Scientist: What surface of the target does the binder cover?

Colleague: A mostly helical patch, rich in phenylalanines and bordered by polar and charged side chains, on a nitroreductase domain-containing protein from Sutterella. The structures and binding effects we discuss are all inferred by computation, not measured.

Scientist: The target sequence is: MNSMLELVKHRYTAKRYDVNKPISDETLNDLLEVLRLSPSSVNIQPWHFYALKTKEALHAIRPAVKDFNLERTEHAPVIIVFAIEKHLDDAYVHRLMAQEAADGRFRGQFADPEFAAKLEAFRCASVKAYCSGADRGECWAANQCHIALGFLLLAAAGMGVDATTLGGMHFEKVDEILGLAAKGQKSVMACALGYRSSDDWNADAPKSRFPLDAVATIL

The starting minibinder, 66 residues long, is: MEEFYEGMEELLDEYKEKGISVSELFDKLMELLDEFGLSPEKNPFIANEANGYFMQNVQEYEDEQQ

Backbone model:
């Protein structure tokens, strides 16, 4: 039996959170580690995750919350804001490759400085190409954040944590409240985390999806 | 694209048979990518896939020589 499939069948988008059930520090740290370990295109990792967990931080974000999300964002013990890095430049690639080297990704001839310099130039060129469109790579970076969101949602389910993906935010206001522009960042989505209340009306709604043969073809 | 893949296999064979350095192999890969209009500036997706394939095969070959 596939335990991951059962998690996907059982989890749902929570609409109401129990205000008396906080998320433990251990659980939050594990979920942040899941986010950190998420895969991304060319390992670009173009993200910064802001875990809003204090009463003060959660209150401060309220002006950025659209009306239909107010209750759940007020009652959830944690909101994760997904920000992208806006400046995926040569210095960024250099830092990325330095981290990869420190983690042992370059052995033998791959550690040779002449090869390393050529590989860095190659990666800088490819990242520049990904960022060459009118939006300067913001869609590409946001796509990576959605991979991380998928990892978060499944891992949360595996830890018994309920989640709500929050598209109903004024993200420009989120950026102002968190000072992201000064950090070269931009928010692209958010996710509330917590434990469902007993009166969460969405808990009993049947899951609805197109039939498998409408969305998948084996060739 | 079959000619491109044949070129990639020929470069890997050259590396294994003639003992050229990884740095030299990389230069030749860049030339091959340019020849087919697949440079990282023009096609970062294909260029990164090709590089990944090369590094994987080189690493596997080097591990077998240990």
């Amino acid at each position: 039996m596939n335990s991951m499939l059962e998690l996907v069948k059982h989890r749902y988008t929570a609409k109401r959170y129990d205000v008396n059930k906080p998320i433990s520090d251990e659980t939050l740290n594990d979920l942040l580690e899941v986010l950190r370990l998420s895969p991304s295109s060319v390992n670009i990792q173009p993200w910064h995750f802001y875990a809003l967990k204090t009463k003060e931080a959660l209150h401060a974000i309220r002006p950025a919350v659209k009306d239909f999300n107010l209750e759940r964002t007020e009652h959830a013990p944690v909101i994760i804001v997904f920000a992208i890095e806006k400046h995926l430049d040569d210095a960024y690639v250099h830092r990325l490759m330095a981290q990869e080297a420190a983690d042992g990704r370059f052995r033998g001839q791959f550690a040779d400085p002449e090869f390393a310099a050529k590989l860095e130039a190659f990666r800088c060129a490819s990242v520049k190409a990904y960022c060459s469109g009118a939006d300067r790579g913001e869609c590409w970076a946001a796509n990576q954040c959605h991979i991380a969101l998928g990892f978060l949602l499944l891992a949360a389910a595996g830890m018994g944590v309920d989640a709500t993906t929050l598209g109903g935010m004024h993200f420009e206001k989120v950026d102002e409240i968190l000072g992201l522009a000064a950090k070269g960042q931009k928010s692209v989505m958010a996710c509330a985390l917590g434990y469902r209340s007993s009166d969460d009306w969405n808990a009993d709604a049947p899951k609805s999806r197109f039939p498998l043969d409408a969305v998948a073809t084996i060739l | 694209m079959e000619e491109f893949y044949e070129g990639m296999e020929e470069l890997l064979d050259e590396y294994k048979e003639k003992g050229i350095s990884v740095s030299e192999l990389f230069d030749k890969l860049m030339e091959l990518l340019d020849e087919f209009g697949l440079s990282p500036e023009k096609n970062p997706f294909i260029a990164n896939e090709a590089n990944g394939y090369f590094m994987q095969n080189v690493q596997e070959y080097e591990d077998e020589q240990q």

What happens with binder methionine 30 to leucine and asparagine 48 to tyrosine?

Colleague: Both original residues touch target Phe122, and Asn48 also meets target Val42 and hydrogen-bonds to Ser126. The mutant ranks far worse. Leu30 keeps its contact and binder Leu33 joins it, while Tyr48 lies against target Val42 and Arg123 without the hydrogen bond. The ring may be too bulky here.

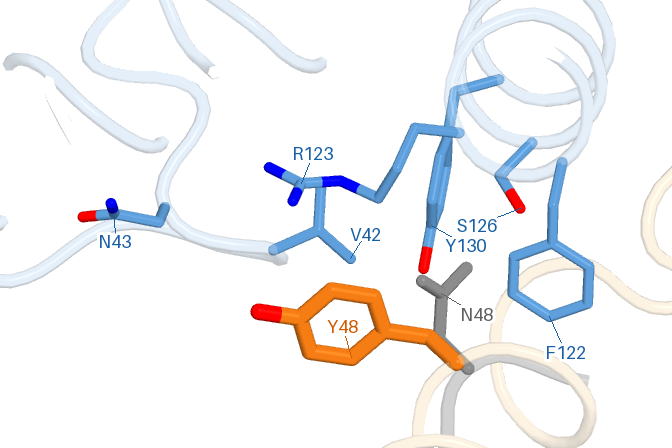
Asparagine 48 to tyrosine near target Val42, Phe122, Arg123 and Ser126, with the old side chain gray, the new orange and the target blue. The close-ups each come from a single predicted structure, whose polar contacts are dashed; the text goes by what most predictions agree on, which may be fewer bonds.

Scientist: Back on the starting design, what about phenylalanine 26 to tyrosine, aspartate 27 to glutamate and alanine 47 to glutamine?

Colleague: In helix 2, Phe26 nestles among target Phe115, Lys118, Leu119 and Phe122, and Asp27 forms a salt bridge with that lysine. Ala47, in helix 3, touches target Phe122. This is a much poorer predicted binder, with no reliable placement. Larger, more polar groups at 26 and 47 may disturb hydrophobic packing.

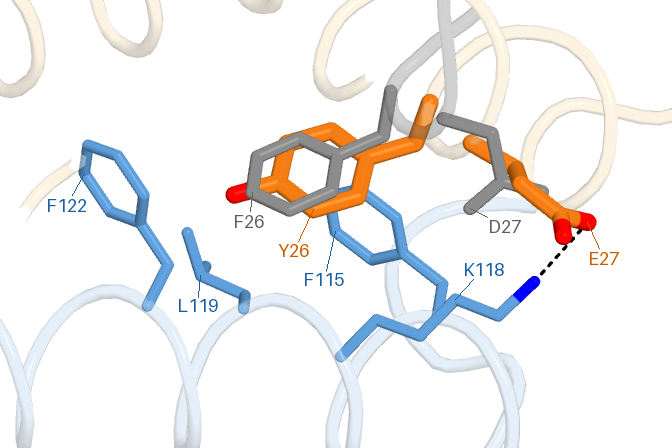
Phenylalanine 26 to tyrosine and aspartate 27 to glutamate, beside target Phe115, Lys118, Leu119 and Phe122.

Scientist: And proline 40 to glutamate with methionine 55 to tryptophan?

Colleague: The loop's Pro40 rests on target Phe122, Ala125 and Ser126, and Met55 of helix 3 on target Phe110, Phe115 and Leu119. The pair is predicted to be very harmful. No clear binding arrangement emerges, perhaps because the loop loosens or tryptophan cannot fit.

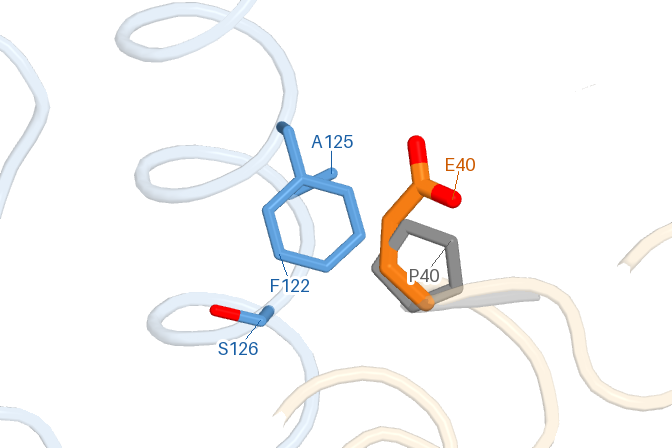
Proline 40 to glutamate, with target Phe122, Ala125 and Ser126.

Scientist: What about glycine 7 to arginine, glutamate 9 to aspartate and glutamate 62 to methionine?

Colleague: The first two, in helix 1, have no lasting target contact, and Glu62 in helix 3 grazes target Gln109. The modelled interface improves, and this becomes the working design, the basis for further substitutions and comparisons. Met62 lies against target Gln109 and Phe110. Binder Phe54 gains target Phe115, while binder Asn48 leaves target Phe122. Methionine plausibly helps by covering an aromatic ring, though replacing glycine could also steady helix 1.

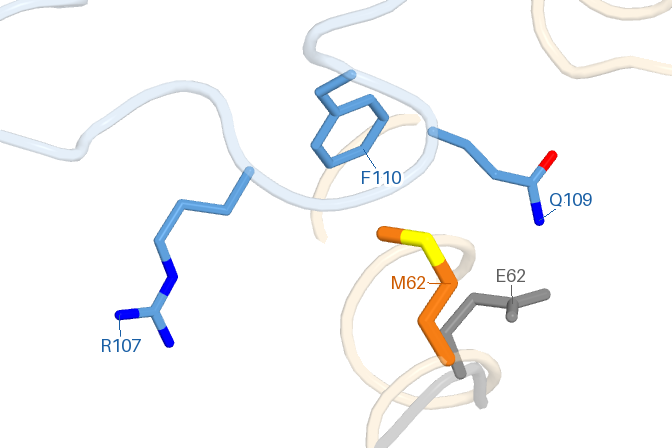
Glutamate 62 to methionine, near target Arg107, Gln109 and Phe110.

Scientist: How do serine 23 to valine, leucine 33 to aspartate and glutamine 59 to glycine fare?

Colleague: In helix 2, Ser23 hydrogen-bonds to target Glu114 and Lys118, and Leu33 brushes target Phe122. Gln59, in helix 3, touches target Phe110. The mutant ranks far below the working design and has no dependable pose. Valine lacks serine's hydroxyl, and aspartate and glycine may destabilize their helices.

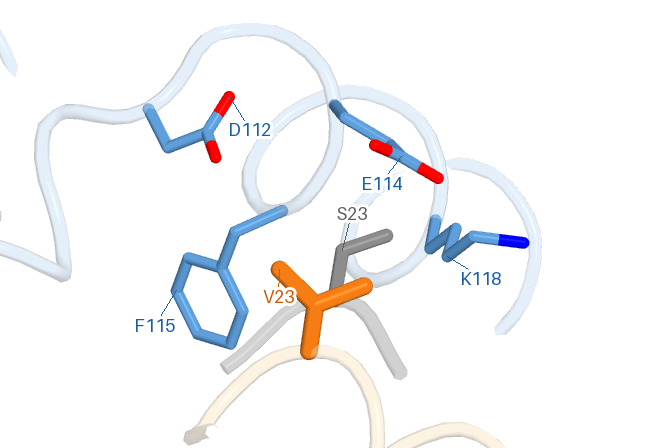
Serine 23 to valine, beside target Glu114, Phe115 and Lys118.

Scientist: And valine 22 to asparagine, phenylalanine 45 to methionine and glutamine 59 to tryptophan?

Colleague: Val22, in helix 2, sits against target Gln109, Phe110 and Phe115. Phe45 skims target Tyr130, and Gln59 meets target Phe110. Predicted binding is much poorer, and the binder's position is uncertain. A polar amide between phenylalanines is one possible cause.

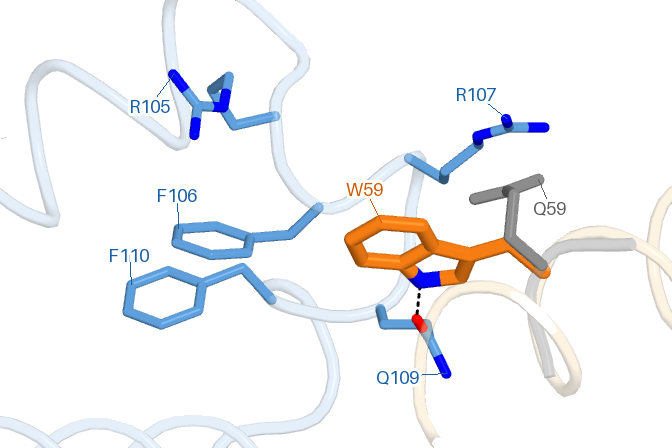
Glutamine 59 to tryptophan, near target Arg107, Gln109 and Phe110.

Scientist: What comes of methionine 8 to leucine and phenylalanine 45 to aspartate?

Colleague: Met8, in helix 1, has no stable target partner, and Phe45, early in helix 3, only just reaches target Tyr130. This mutant ranks better and becomes the working design. Asp45 touches that tyrosine and hydrogen-bonds to it, although binder Phe54 eases off target Phe115. A carboxylate probably suits the tyrosine hydroxyl, but Leu8 may contribute through the fold.

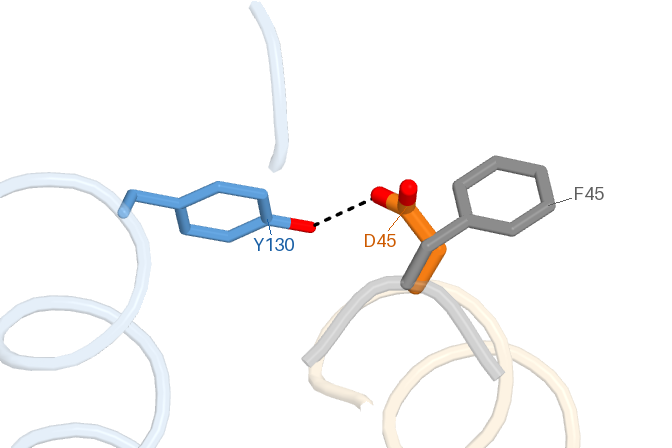
Phenylalanine 45 to aspartate, with target Tyr130.

Scientist: How about aspartate 45 to threonine, methionine 55 to leucine and methionine 62 to valine?

Colleague: Asp45 bonds to target Tyr130, Met55 now reaches target Phe106, Phe110, Phe115 and Leu119, and Met62 covers target Gln109 and Phe110. The modelled interface deteriorates sharply. Thr45 keeps the hydrogen bond, but Leu55 loses target Phe106 and Leu119, and Val62 loses target Phe110. Binder Val22's backbone hydrogen bond to target Gln109 also goes. The shorter, branched side chains seem to lack methionine's reach.

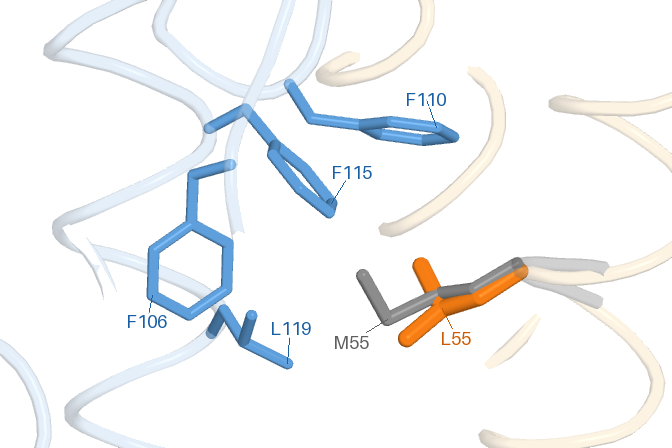
Methionine 55 to leucine, among target Phe106, Phe110, Phe115 and Leu119.

Scientist: And aspartate 27 to leucine with methionine 55 to phenylalanine?

Colleague: Asp27 pairs with target Lys118, and Met55 fills that same hydrophobic cluster. The result ranks far worse. Leu27 touches the lysine without a salt bridge, and Phe55 misses target Phe106. Binder Met30 loses target Phe122, though binder Phe54 regains target Phe115. Either the lost charge or the rigid ring could be responsible.

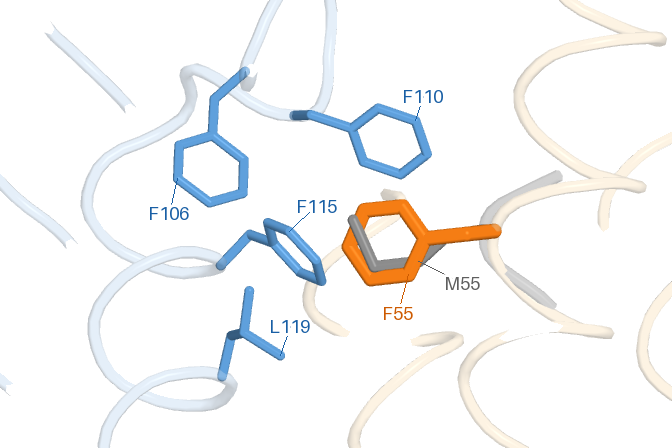
Methionine 55 to phenylalanine, among target Phe106, Phe110, Phe115 and Leu119.

Scientist: What about proline 44 to valine, alanine 47 to leucine and glutamine 59 to serine?

Colleague: Along helix 3, Pro44 contacts target Ser126, Ala129 and Tyr130, Ala47 meets target Phe122, and Gln59 meets target Phe110. These substitutions are predicted to do considerable harm, leaving no convincing pose. The start of this helix may lie too close to the target for a leucine.

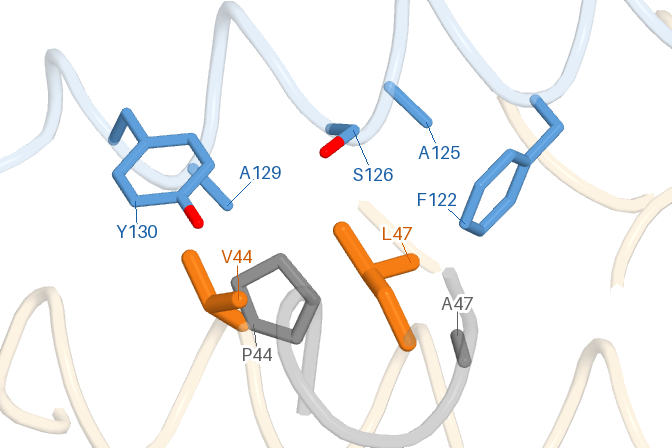
Proline 44 to valine and alanine 47 to leucine, facing target Phe122, Ser126, Ala129 and Tyr130.

Scientist: And glutamate 41 to glutamine with phenylalanine 54 to leucine?

Colleague: Glu41, in the loop, touches target Ala125, while Phe54 in helix 3 grazes target Phe115. The mutant ranks much worse and cannot be placed reliably. Such modest contacts do not explain that.

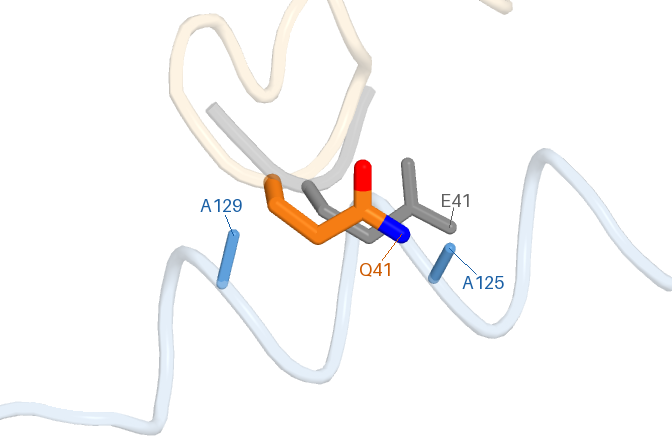
Glutamate 41 to glutamine, near target Ala125 and Ala129.

Scientist: What happens with phenylalanine 26 to valine and methionine 55 to glutamate?

Colleague: Both original residues press against target Phe115 and Leu119, among others. This is a far poorer predicted binder, without a trustworthy pose. Shrinking one side chain and charging the other probably undermines the hydrophobic center.

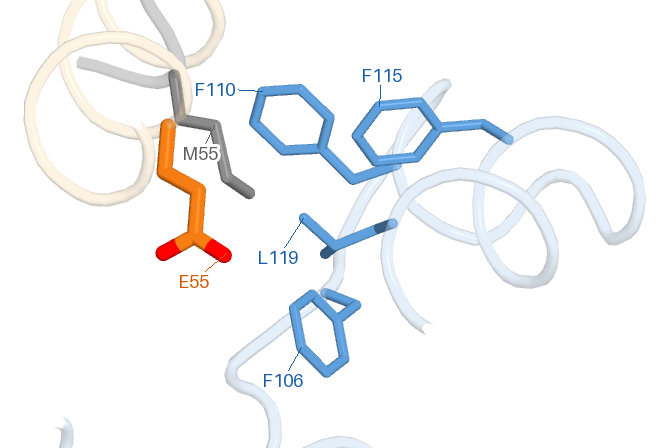
Methionine 55 to glutamate, laid onto the working design's pose, with target Phe106, Phe110, Phe115 and Leu119.

Scientist: How about isoleucine 46 to alanine and glutamate 64 to serine?

Colleague: Both sit in helix 3 without consistent target contact. The mutant ranks better and takes over as the working design. Neither new residue engages the target, but binder Asn48 gains a hydrogen bond to target Tyr130, while binder Asp45 keeps its bond there and loses its packing. The benefit looks indirect, perhaps a small shift of the helix.

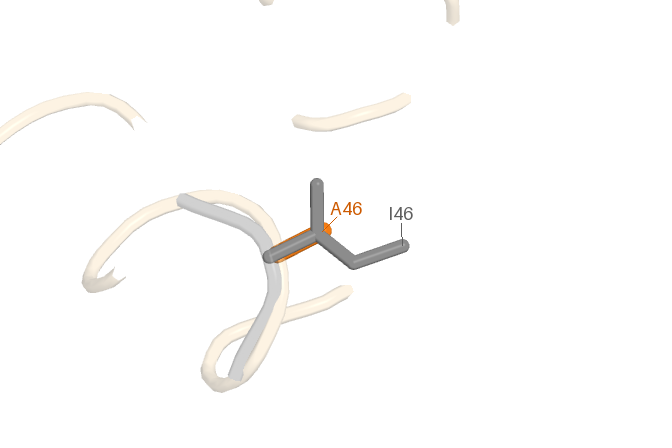
Isoleucine 46 to alanine, with no target residue close enough to draw.

Scientist: And methionine 1 to asparagine, glutamate 6 to aspartate and methionine 30 to leucine?

Colleague: Only Met30, in helix 2, has a regular partner, target Phe122. The ranking is about level, so the working design stays. Leu30 preserves that contact, which suggests that tyrosine 48 is the likelier problem in the first mutant.

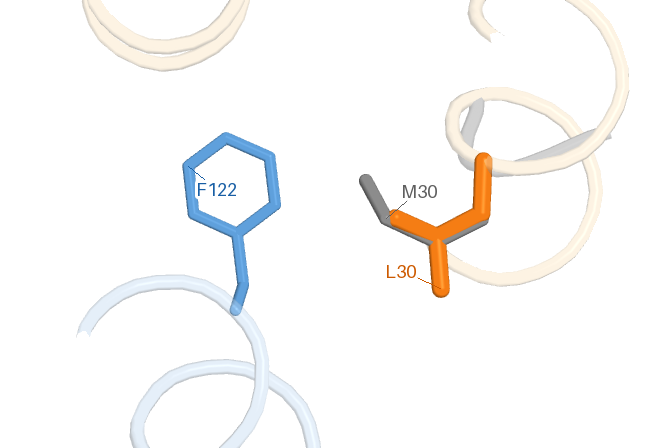
Methionine 30 to leucine, beside target Phe122.

Scientist: What if methionine 30 to leucine comes with lysine 28 to methionine?

Colleague: Met30 touches target Phe122, while Lys28 on the same helix has no persistent contact. The pair is predicted to be harmless, but brings no clear gain and is not kept. Leucine again meets the ring and Met28 finds no partner, so either hydrophobic residue seems adequate at 30.

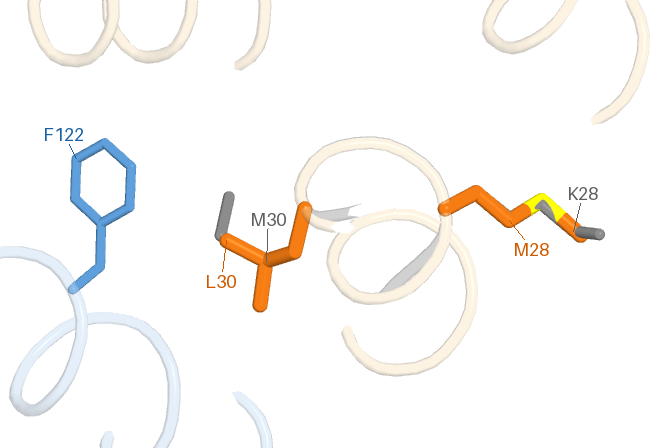
Methionine 30 to leucine and lysine 28 to methionine, with target Phe122.

Scientist: What about isoleucine 20 to glutamine and proline 40 to glutamine?

Colleague: Both are in loops, Ile20 brushing target Gln109 and Pro40 lying on target Phe122, Ala125 and Ser126. The modelled interface deteriorates greatly. Gln20 remains marginal, while Gln40 retains proline's partners and adds a hydrogen bond to the backbone of target Phe122. However, binder Glu41 loses target Ala125, and binder Pro44 loses target Ser126. Proline's rigidity may position its neighbors, outweighing an extra bond.

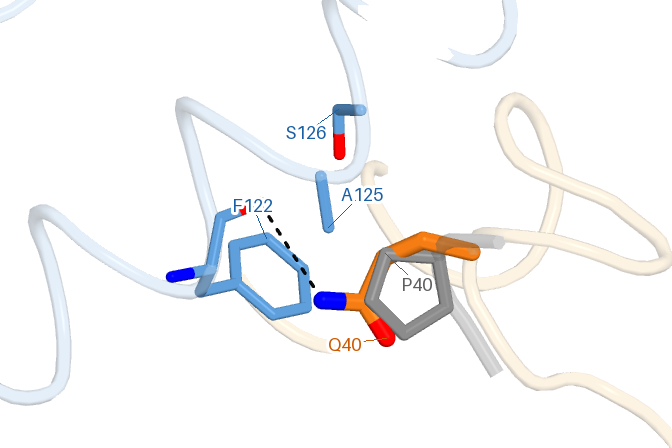
Proline 40 to glutamine, against target Phe122, Ala125 and Ser126.

Scientist: And tyrosine 15 to asparagine with aspartate 45 to threonine?

Colleague: Tyr15, in helix 1, hydrogen-bonds to target Gln109, and Asp45 to target Tyr130. This mutant ranks worse. Thr45 keeps its bond, but Asn15 appears too short to reach. Binder Asn48 also loses its bond to target Tyr130, and binder Met55 loses target Phe106, so either substitution could matter.

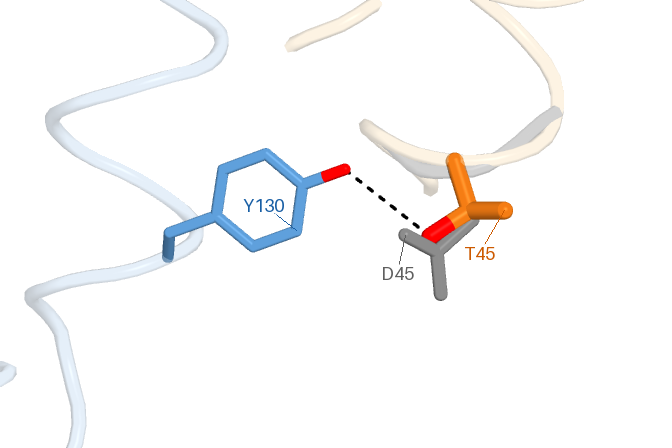
Aspartate 45 to threonine, beside target Tyr130.

Scientist: Which design comes out best overall?

Colleague: The working design, which ranks far better than the start. It carries glycine 7 to arginine, methionine 8 to leucine, glutamate 9 to aspartate, phenylalanine 45 to aspartate, isoleucine 46 to alanine, glutamate 62 to methionine and glutamate 64 to serine. Its interface is confidently predicted, and its sequence is: MEEFYERLDELLDEYKEKGISVSELFDKLMELLDEFGLSPEKNPDAANEANGYFMQNVQEYMDSQQ

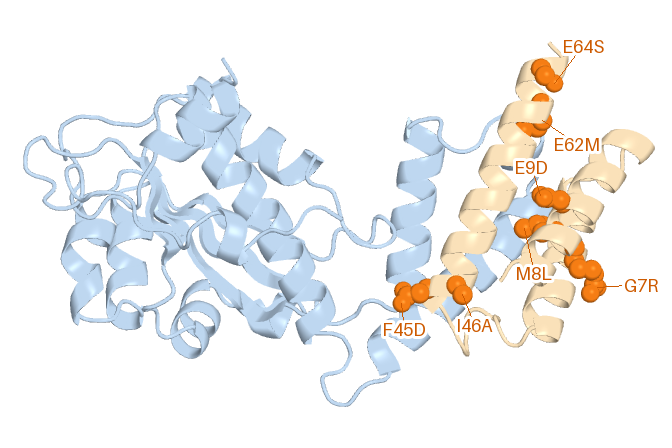
The whole final complex, with the target pale blue, the binder pale orange and side chains that differ from the start as orange spheres.

Scientist: So what does this target want from a binder?

Colleague: The predictions favor hydrophobic cover for target Phe106, Phe110, Phe115, Leu119 and Phe122. On the binder, that means Val22, Phe26 and Val58, long, flexible methionines at 55 and 62, and methionine or leucine at 30. Compact Pro40, Pro44 and Ala47 fit along the target helix from Phe122 to Tyr130.

Around the rim, they favor polar partners: binder Tyr15 for target Gln109, binder Ser23 for target Glu114 and Lys118, binder Asp27 for that same lysine, and binder Asp45 and Asn48 for target Tyr130.

Because the substitutions come in groups, each preference is an inference. Still, the predictions argue against polar or charged groups in the hydrophobic center, branched or aromatic replacements at binder position 55, extra bulk at 47 or 48, and giving up either proline.